Interviewer: The target is the U6 snRNA-associated Sm-like protein LSm3: MVDNVDPQQTTNTIEEPLDLFRLSLDEQIYVKMRNDRELRGRLHAYDQHLNIILGNVEETIYKSTKRNIPMLFVQGDGVVLVALH

The starting binder is a nanobody: QVQLQESGGGLVQAGGSLRLSCAASGRSISNYIMGWFRKAPGKEREFVAAIGPSGRRTYYADSVKGRFAFSRDNAKNTVYLQMNSLKPEDTAVYYCVAAQNLYLLGYSSGNVDYWGQGTQVTVSS

Here is the predicted structure of the unmutated complex.
């Protein structure tokens, strides 16, 4: 095993050959949570545990109740699905 | 349902250039990460390049960095891979791919939602 390359650690990355979250920074994303909450917002930051910071968030509860949240921390253990929107 | 059709492959001398195109149909690709993978005989499929939905962010495999340039034209629903300074080791079938789902609980991280049919690139010495 030869690993003498300076690791260019990204501050908020999943360590995968194709890092879809890094390619999606500052893009509009959709997050589905375990509790029937849906979030639409701009991806500001993430970490290896899918803890996510979203901006300009539209939260939809049970597909009917909506509210707007300027900045939201999303704990990764509640995340079911993340997709580009 | 997104269908991806590659074109632009062929035979080229070492040091030469080719431009691959991938035209999408069925849906707009403006909300997709687009990418290229390649498969050479006797080798595993390998990542080549990826580009974010807006085109602002790109990522390249080390083996092609500085020689290949990935771009997208969302108005034409098409992406392009400019391949310069080609080497015999670039010989492979090149596949266009699209990804929209970044994460789904309960599934392994495959990440690719759609695959194209592939186009052959052959670089002769």
């Amino acid at each position: 095993m030869v690993d003498n390359v300076d690791p260019q650690q990204t501050t908020n990355t999943i360590e995968e050959p194709l890092d879809l979250f890094r390619l999606s920074l500052d893009e509009q994303i959709y997050v589905k949570m375990r509790n029937d909450r849906e979030l639409r917002g701009r991806l500001h930051a993430y970490d290896q545990h899918l803890n996510i910071i979203l901006g300009n968030v539209e939260e939809t509860i049970y597909k009917s109740t909506k509210r707007n949240i300027p900045m939201l921390f999303v704990q990764g253990d509640g995340v079911v699905l993340v997709a580009l929107h | 349902q997104v269908q991806l059709q590659e074109s632009g492959g062929g035979l080229v001398q070492a040091g030469g250039s080719l431009r691959l195109s991938c035209a999408a149909s069925g849906r707009s690709i403006s909300n997709y990460i687009m990418g290229w993978f390649r498969k050479a005989p006797g080798k595993e499929r390998e990542f080549v390049a990826a580009i974010g939905p807006s085109g602002r962010r790109t990522y390249y495999a080390d083996s092609v960095k500085g020689r290949f340039a990935f771009s997208r034209d969302n108005a034409k629903n098409t992406v392009y891979l400019q391949m310069n300074s080609l080497k015999p080791e670039d010989t492979a079938v090149y596949y266009c791919v699209a990804a929209q789902n970044l994460y789904l609980l309960g599934y392994s991280s495959g990440n690719v939602d759609y695959w194209g049919q592939g186009t052959q690139v052959t670089v002769s010495s």

Where do they meet?

Designer: On a largely hydrophobic surface formed by the target's helix from L20 to S24 and its strand from V80 to L84. The nanobody's CDR3 runs along that strand, CDR1 sits by the helix and the C-terminus, and CDR2 reaches the target's D26 and E27. Numbering is sequential along each chain, with no antibody scheme applied. Every structure and outcome here is computed rather than measured.

Interviewer: The starting design is the current lead, and mutations are always in the binder. What does Y103E do?

Designer: The variant is much less likely to bind, by the model. Y103 lies against the target's F21, L50, V79, V80 and V82, and shares a backbone hydrogen bond with V82. Glutamate only grazes V82, the binder moves, and its L105 loses hold of the target's V80. This greasy patch probably needs more nonpolar surface than glutamate offers.

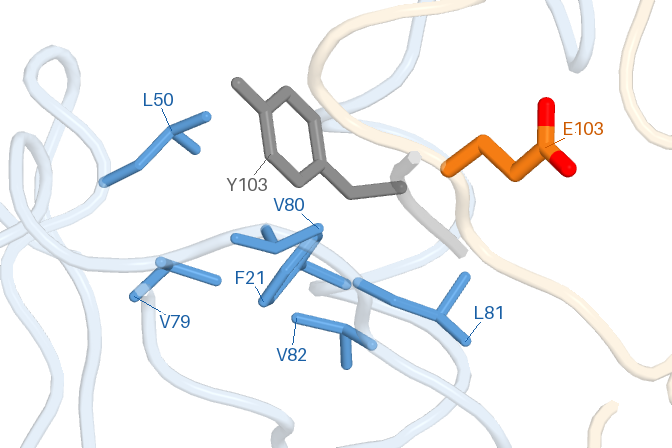
Y103E by the target's F21, L50 and V79 to V82, with the old side chain gray, the new one orange and target residues blue. In every panel, a dashed line is a polar contact in that particular model; the text follows the consensus of the predictions, so the two can differ.

Interviewer: And next door, L102D?

Designer: It is expected to be a far weaker binder. L102 nestles among the target's L20, F21, V82, A83 and L84, with its backbone bonded to V82. With aspartate, the model cannot place the binder reliably. Burying a charge between helix and strand is presumably too costly.

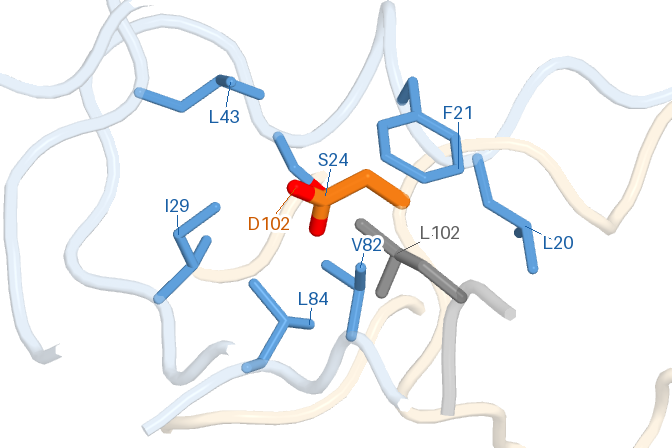
L102D laid onto the earlier pose, near the target's L20, F21, V82 and L84.

Interviewer: What about I33W, in CDR1?

Designer: It is far inferior by the score. I33 rests against the target's L20, L23 and L84, whereas the tryptophan variant has no dependable placement. The ring may be too large for the space among those leucines.

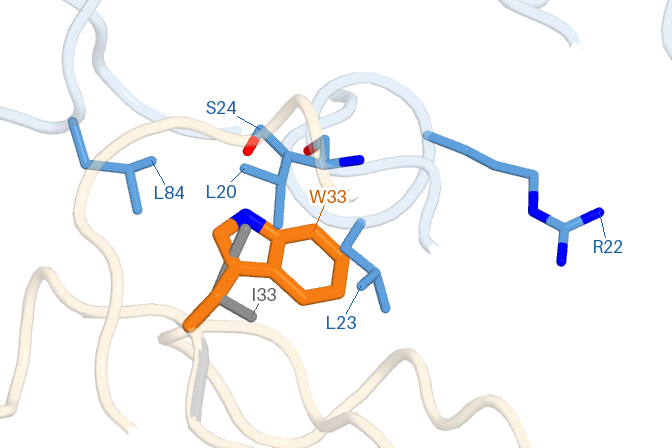
I33W laid onto the earlier pose, beside the target's L20, L23 and L84.

Interviewer: How does I33T compare with the current lead?

Designer: The modelled interface deteriorates sharply, and the binder's position is again uncertain. Threonine branches like isoleucine but is shorter and polar. Together with tryptophan, it suggests the target's leucines need a hydrophobic partner of just the right size.

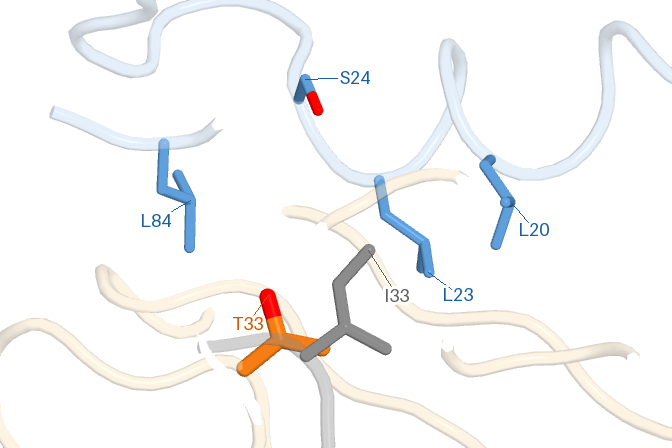
I33T with the target's L20, L23, S24 and L84.

Interviewer: And I33V together with A50I?

Designer: By the model, that pair is much less likely to bind. The binder's A50 only brushes the target's L18 and L23, and the variant gives no trustworthy complex to compare. Valine might leave a gap, or isoleucine might crowd position 50, but the effects cannot be separated. The starting design remains the current lead.

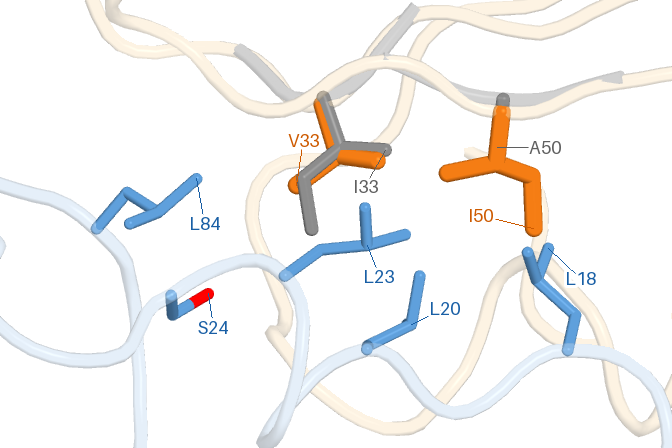
I33V and A50I laid onto the earlier pose, near the target's L18, L20, L23 and L84.

Interviewer: What happens with N101L, in CDR3?

Designer: The modelled interface improves, and this variant becomes the current lead. Asparagine only skims the target's L20, L81, V82 and A83, while leucine settles against L81. That hydrophobic contact seems to outweigh the loss of a salt bridge between the binder's R56 and the target's E27.

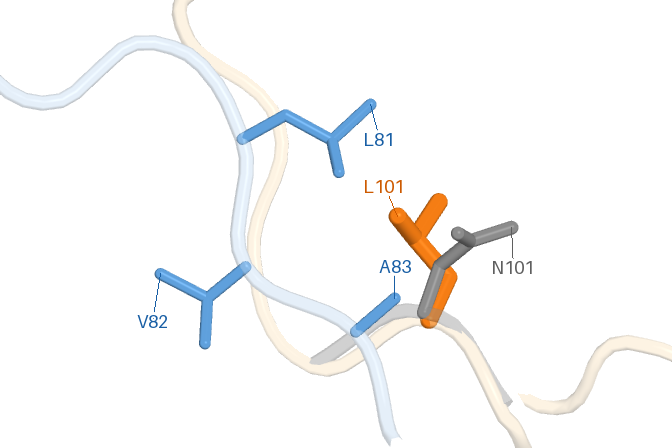
N101L beside the target's L81, V82 and A83.

Interviewer: How does L105E fare on that background?

Designer: It is expected to be a stronger binder, so it is carried forward with N101L. Glutamate keeps leucine's contact and backbone hydrogen bond with the target's V80, and adds a salt bridge to the target's R34. Unlike at position 103, the acid finds a positive partner, which likely explains the gain.

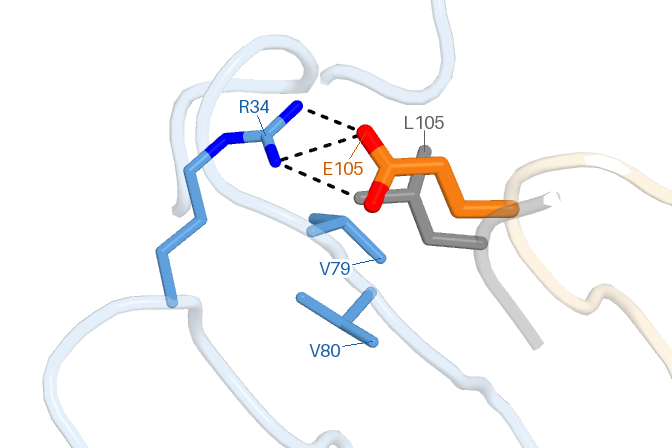
L105E with the target's R34, V79 and V80.

Interviewer: What about L101V with Y103T?

Designer: The pair is inferior by the score. Valine still touches the target's L81, but threonine gives up tyrosine's hydrophobic contacts and bonds its backbone to the target's L20 instead of V82. The binder repositions, and its E105 loses both the salt bridge and the backbone bond. Losing the ring is a plausible cause, given Y103E, though valine may contribute.

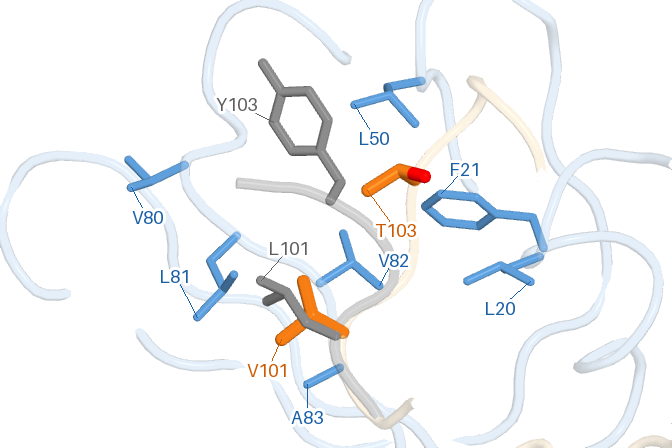
L101V and Y103T among the target's L20, F21, L50, L81 and V82.

Interviewer: And N31L, in CDR1?

Designer: The score is essentially unchanged, so the current lead stays. Asparagine leans on the target's H85, while leucine only grazes L84 and H85. The binder's R56 regains its salt bridge, and its L102 loses contact with the target's L84. Extra hydrophobicity at this edge appears to add little.

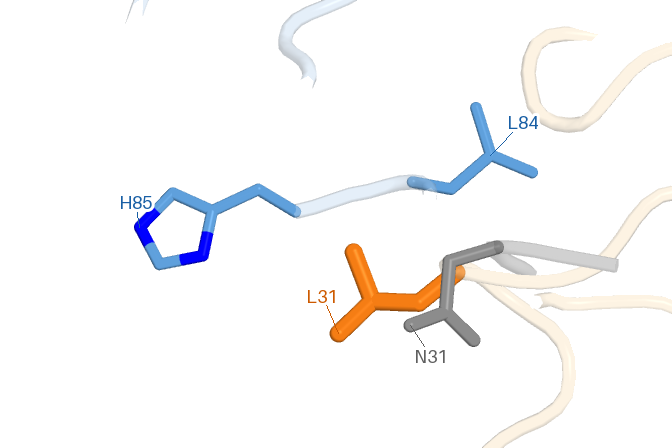
N31L next to the target's L84 and H85.

Interviewer: What do L101P and L102N do together?

Designer: The modelled interface deteriorates badly. Proline loses the contact with the target's L81. Asparagine leaves leucine's pocket, touching L81 and hydrogen bonding to the backbone of V82. The binder shifts, pulling its I33 off the target's L20 and L23. Proline constrains the loop and asparagine is polar, so either could be responsible.

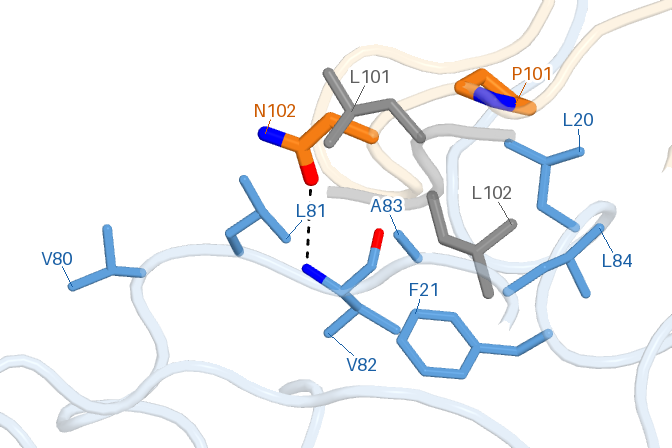
L101P and L102N by the target's L20, F21 and V80 to L84.

Interviewer: Further along CDR3, how about S109Q?

Designer: It is about as likely to bind as the current lead, by the model, and is not kept. Serine has only a glancing contact with the target's E16, and glutamine has no consistent contact at all. The position seems too peripheral for this swap to matter.

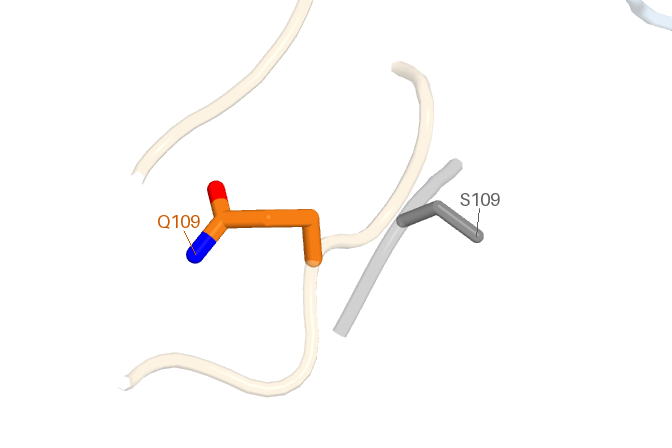
S109Q with the old binder laid onto the new pose, and no target residue close enough to draw.

Interviewer: And A99V with L102F?

Designer: That variant is expected to be a weaker binder. Alanine hardly reaches the target's L84, whereas valine meets L20. Phenylalanine keeps most of leucine's contacts and the backbone bond, trading the target's A83 for S24. However, the binder's Y103 loses the target's F21. The new ring may crowd its neighbor, though this pair alone cannot assign blame.

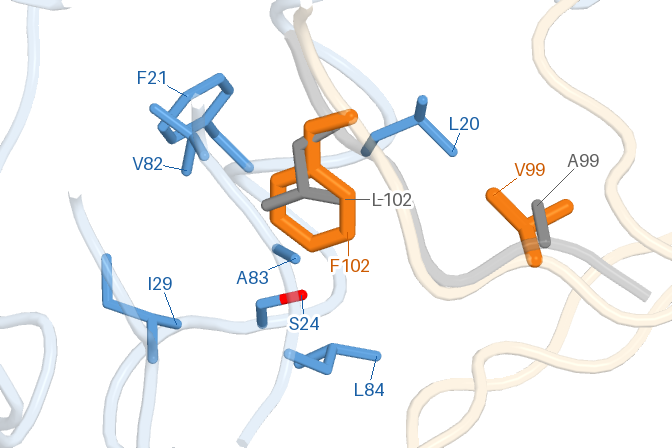
A99V and L102F near the target's L20, F21, S24, V82 and L84.

Interviewer: What does E105T do?

Designer: By the score, it is inferior. Threonine preserves the contact and backbone bond with the target's V80, but offers R34 a hydrogen bond in place of a salt bridge. Since neutral leucine also trails glutamate, the charge itself appears to help.

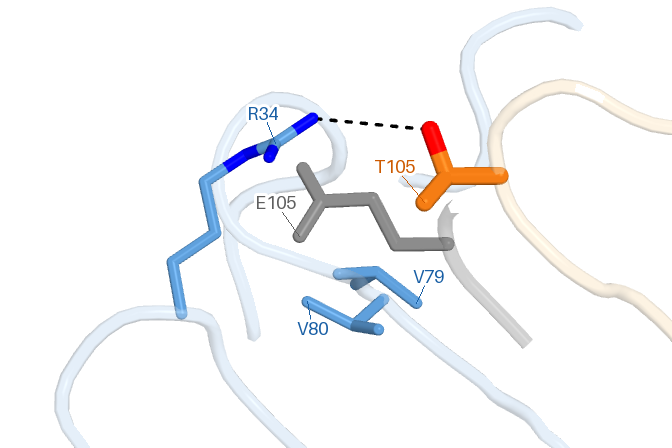
E105T with the target's R34, V79 and V80.

Interviewer: How about A99Y with L104K?

Designer: The variant is superior by the score and becomes the current lead, with both mutations joining N101L and L105E. Tyrosine reaches the target's L18 and L20, which alanine does not. Lysine lies against the target's L81 as leucine does, probably using the nonpolar stretch of its side chain. The added helix-side contact is an appealing explanation, but neither mutation is tested alone.

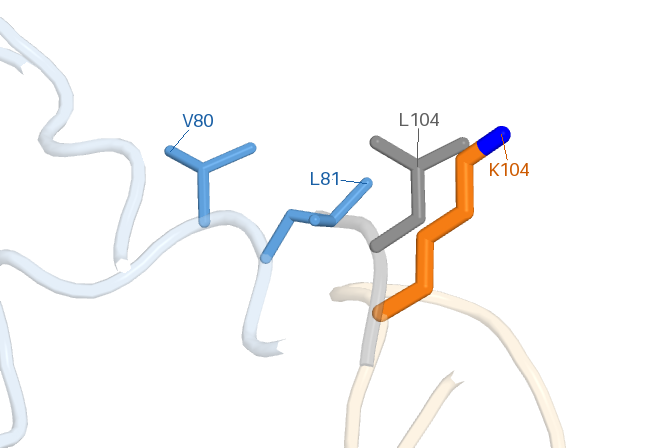
L104K beside the target's V80 and L81.

Interviewer: From there, what about E105P?

Designer: The model makes it less likely to bind. The salt bridge to the target's R34 and the backbone bond to V80 both disappear, leaving only a faint touch on V80. Proline has neither a charge nor a backbone NH to donate, which fits those losses.

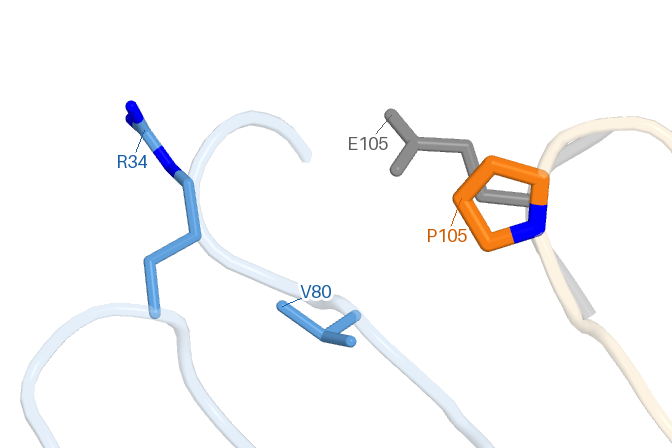
E105P near the target's R34 and V80.

Interviewer: And L102F on its own?

Designer: The modelled interface deteriorates. Phenylalanine again swaps the target's A83 for S24 while holding the backbone bond to V82, and again the binder's Y103 loses the target's F21. This time the effect belongs to L102F alone. The pocket seems to fit leucine better than a bulkier ring, even though both are hydrophobic.

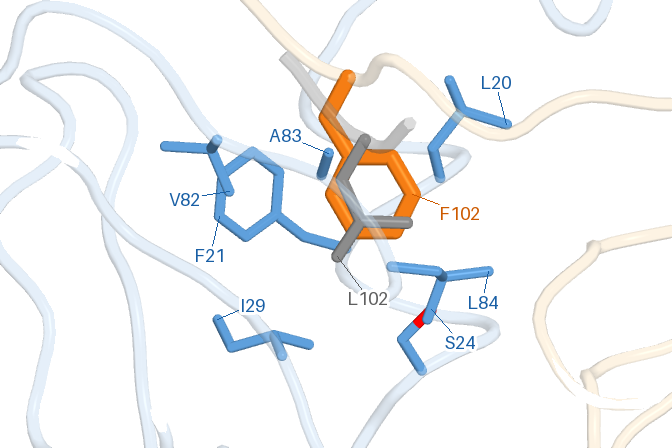
L102F among the target's L20, F21, S24, V82, A83 and L84.

Interviewer: What about Y59E with L102A?

Designer: A much weaker binder is expected. In CDR2, glutamate keeps tyrosine's contact with the target's L18 and adds a salt bridge to R22. Alanine retains the target's F21 and V82, including the backbone bond, but loses L20, A83 and L84, although the binder's L101 picks up A83. An underfilled pocket is the likely problem, but Y59E cannot be judged separately.

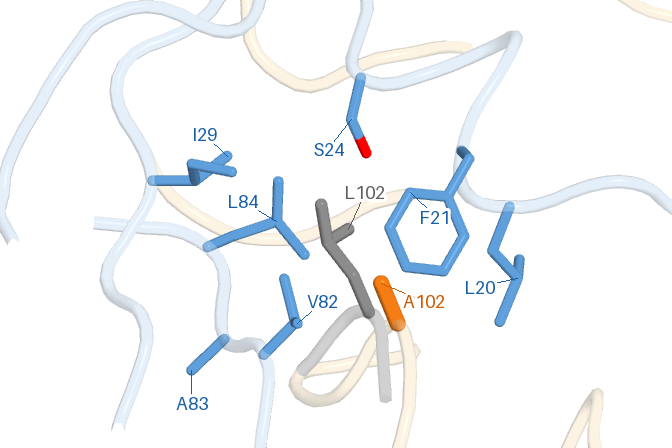
L102A with the target's L20, F21, V82, A83 and L84.

Interviewer: Which design comes out best overall?

Designer: The one carrying A99Y, N101L, L104K and L105E. It is expected to be a much stronger binder than the start, and the model is confident in its interface. Its sequence is: QVQLQESGGGLVQAGGSLRLSCAASGRSISNYIMGWFRKAPGKEREFVAAIGPSGRRTYYADSVKGRFAFSRDNAKNTVYLQMNSLKPEDTAVYYCVAYQLLYKEGYSSGNVDYWGQGTQVTVSS

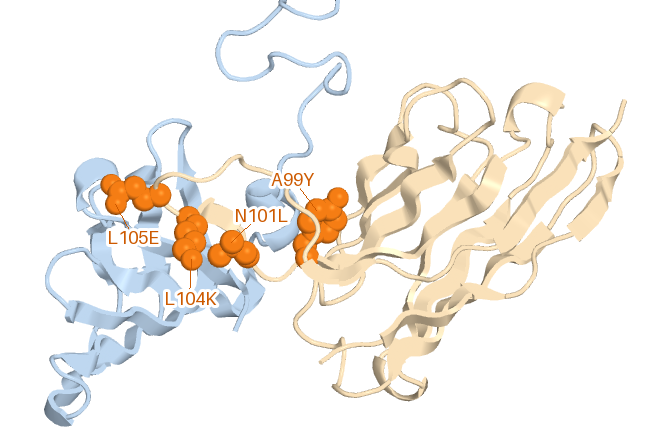
The whole final complex, with the target pale blue, the binder pale orange and side chains that differ from the start as orange spheres.

Interviewer: So what does this target want from a binder?

Designer: The predictions favor a CDR3 that pairs with the target's strand, through backbone bonds from the binder's positions 100, 102, 103 and 105 to the target's L84, V82 and V80. The core needs well-fitted hydrophobic side chains: leucine at 102 between helix and strand, tyrosine at 103 over the target's F21 and L50, and isoleucine at 33 against its L20, L23 and L84.

Around that core, they favor leucine at 101 against the target's L81 and glutamate at 105 facing its R34. Tyrosine at 99 and lysine at 104 are supported only as a pair. In CDR2, S54 and R57 make polar contacts with the target's E27 and D26, though neither is varied. The swaps at 31 and 109 make little difference.

The predictions argue against acidic or small polar residues in the core, a larger or smaller side chain at 33 or 102, and proline where the binder's backbone bonds to the target's strand.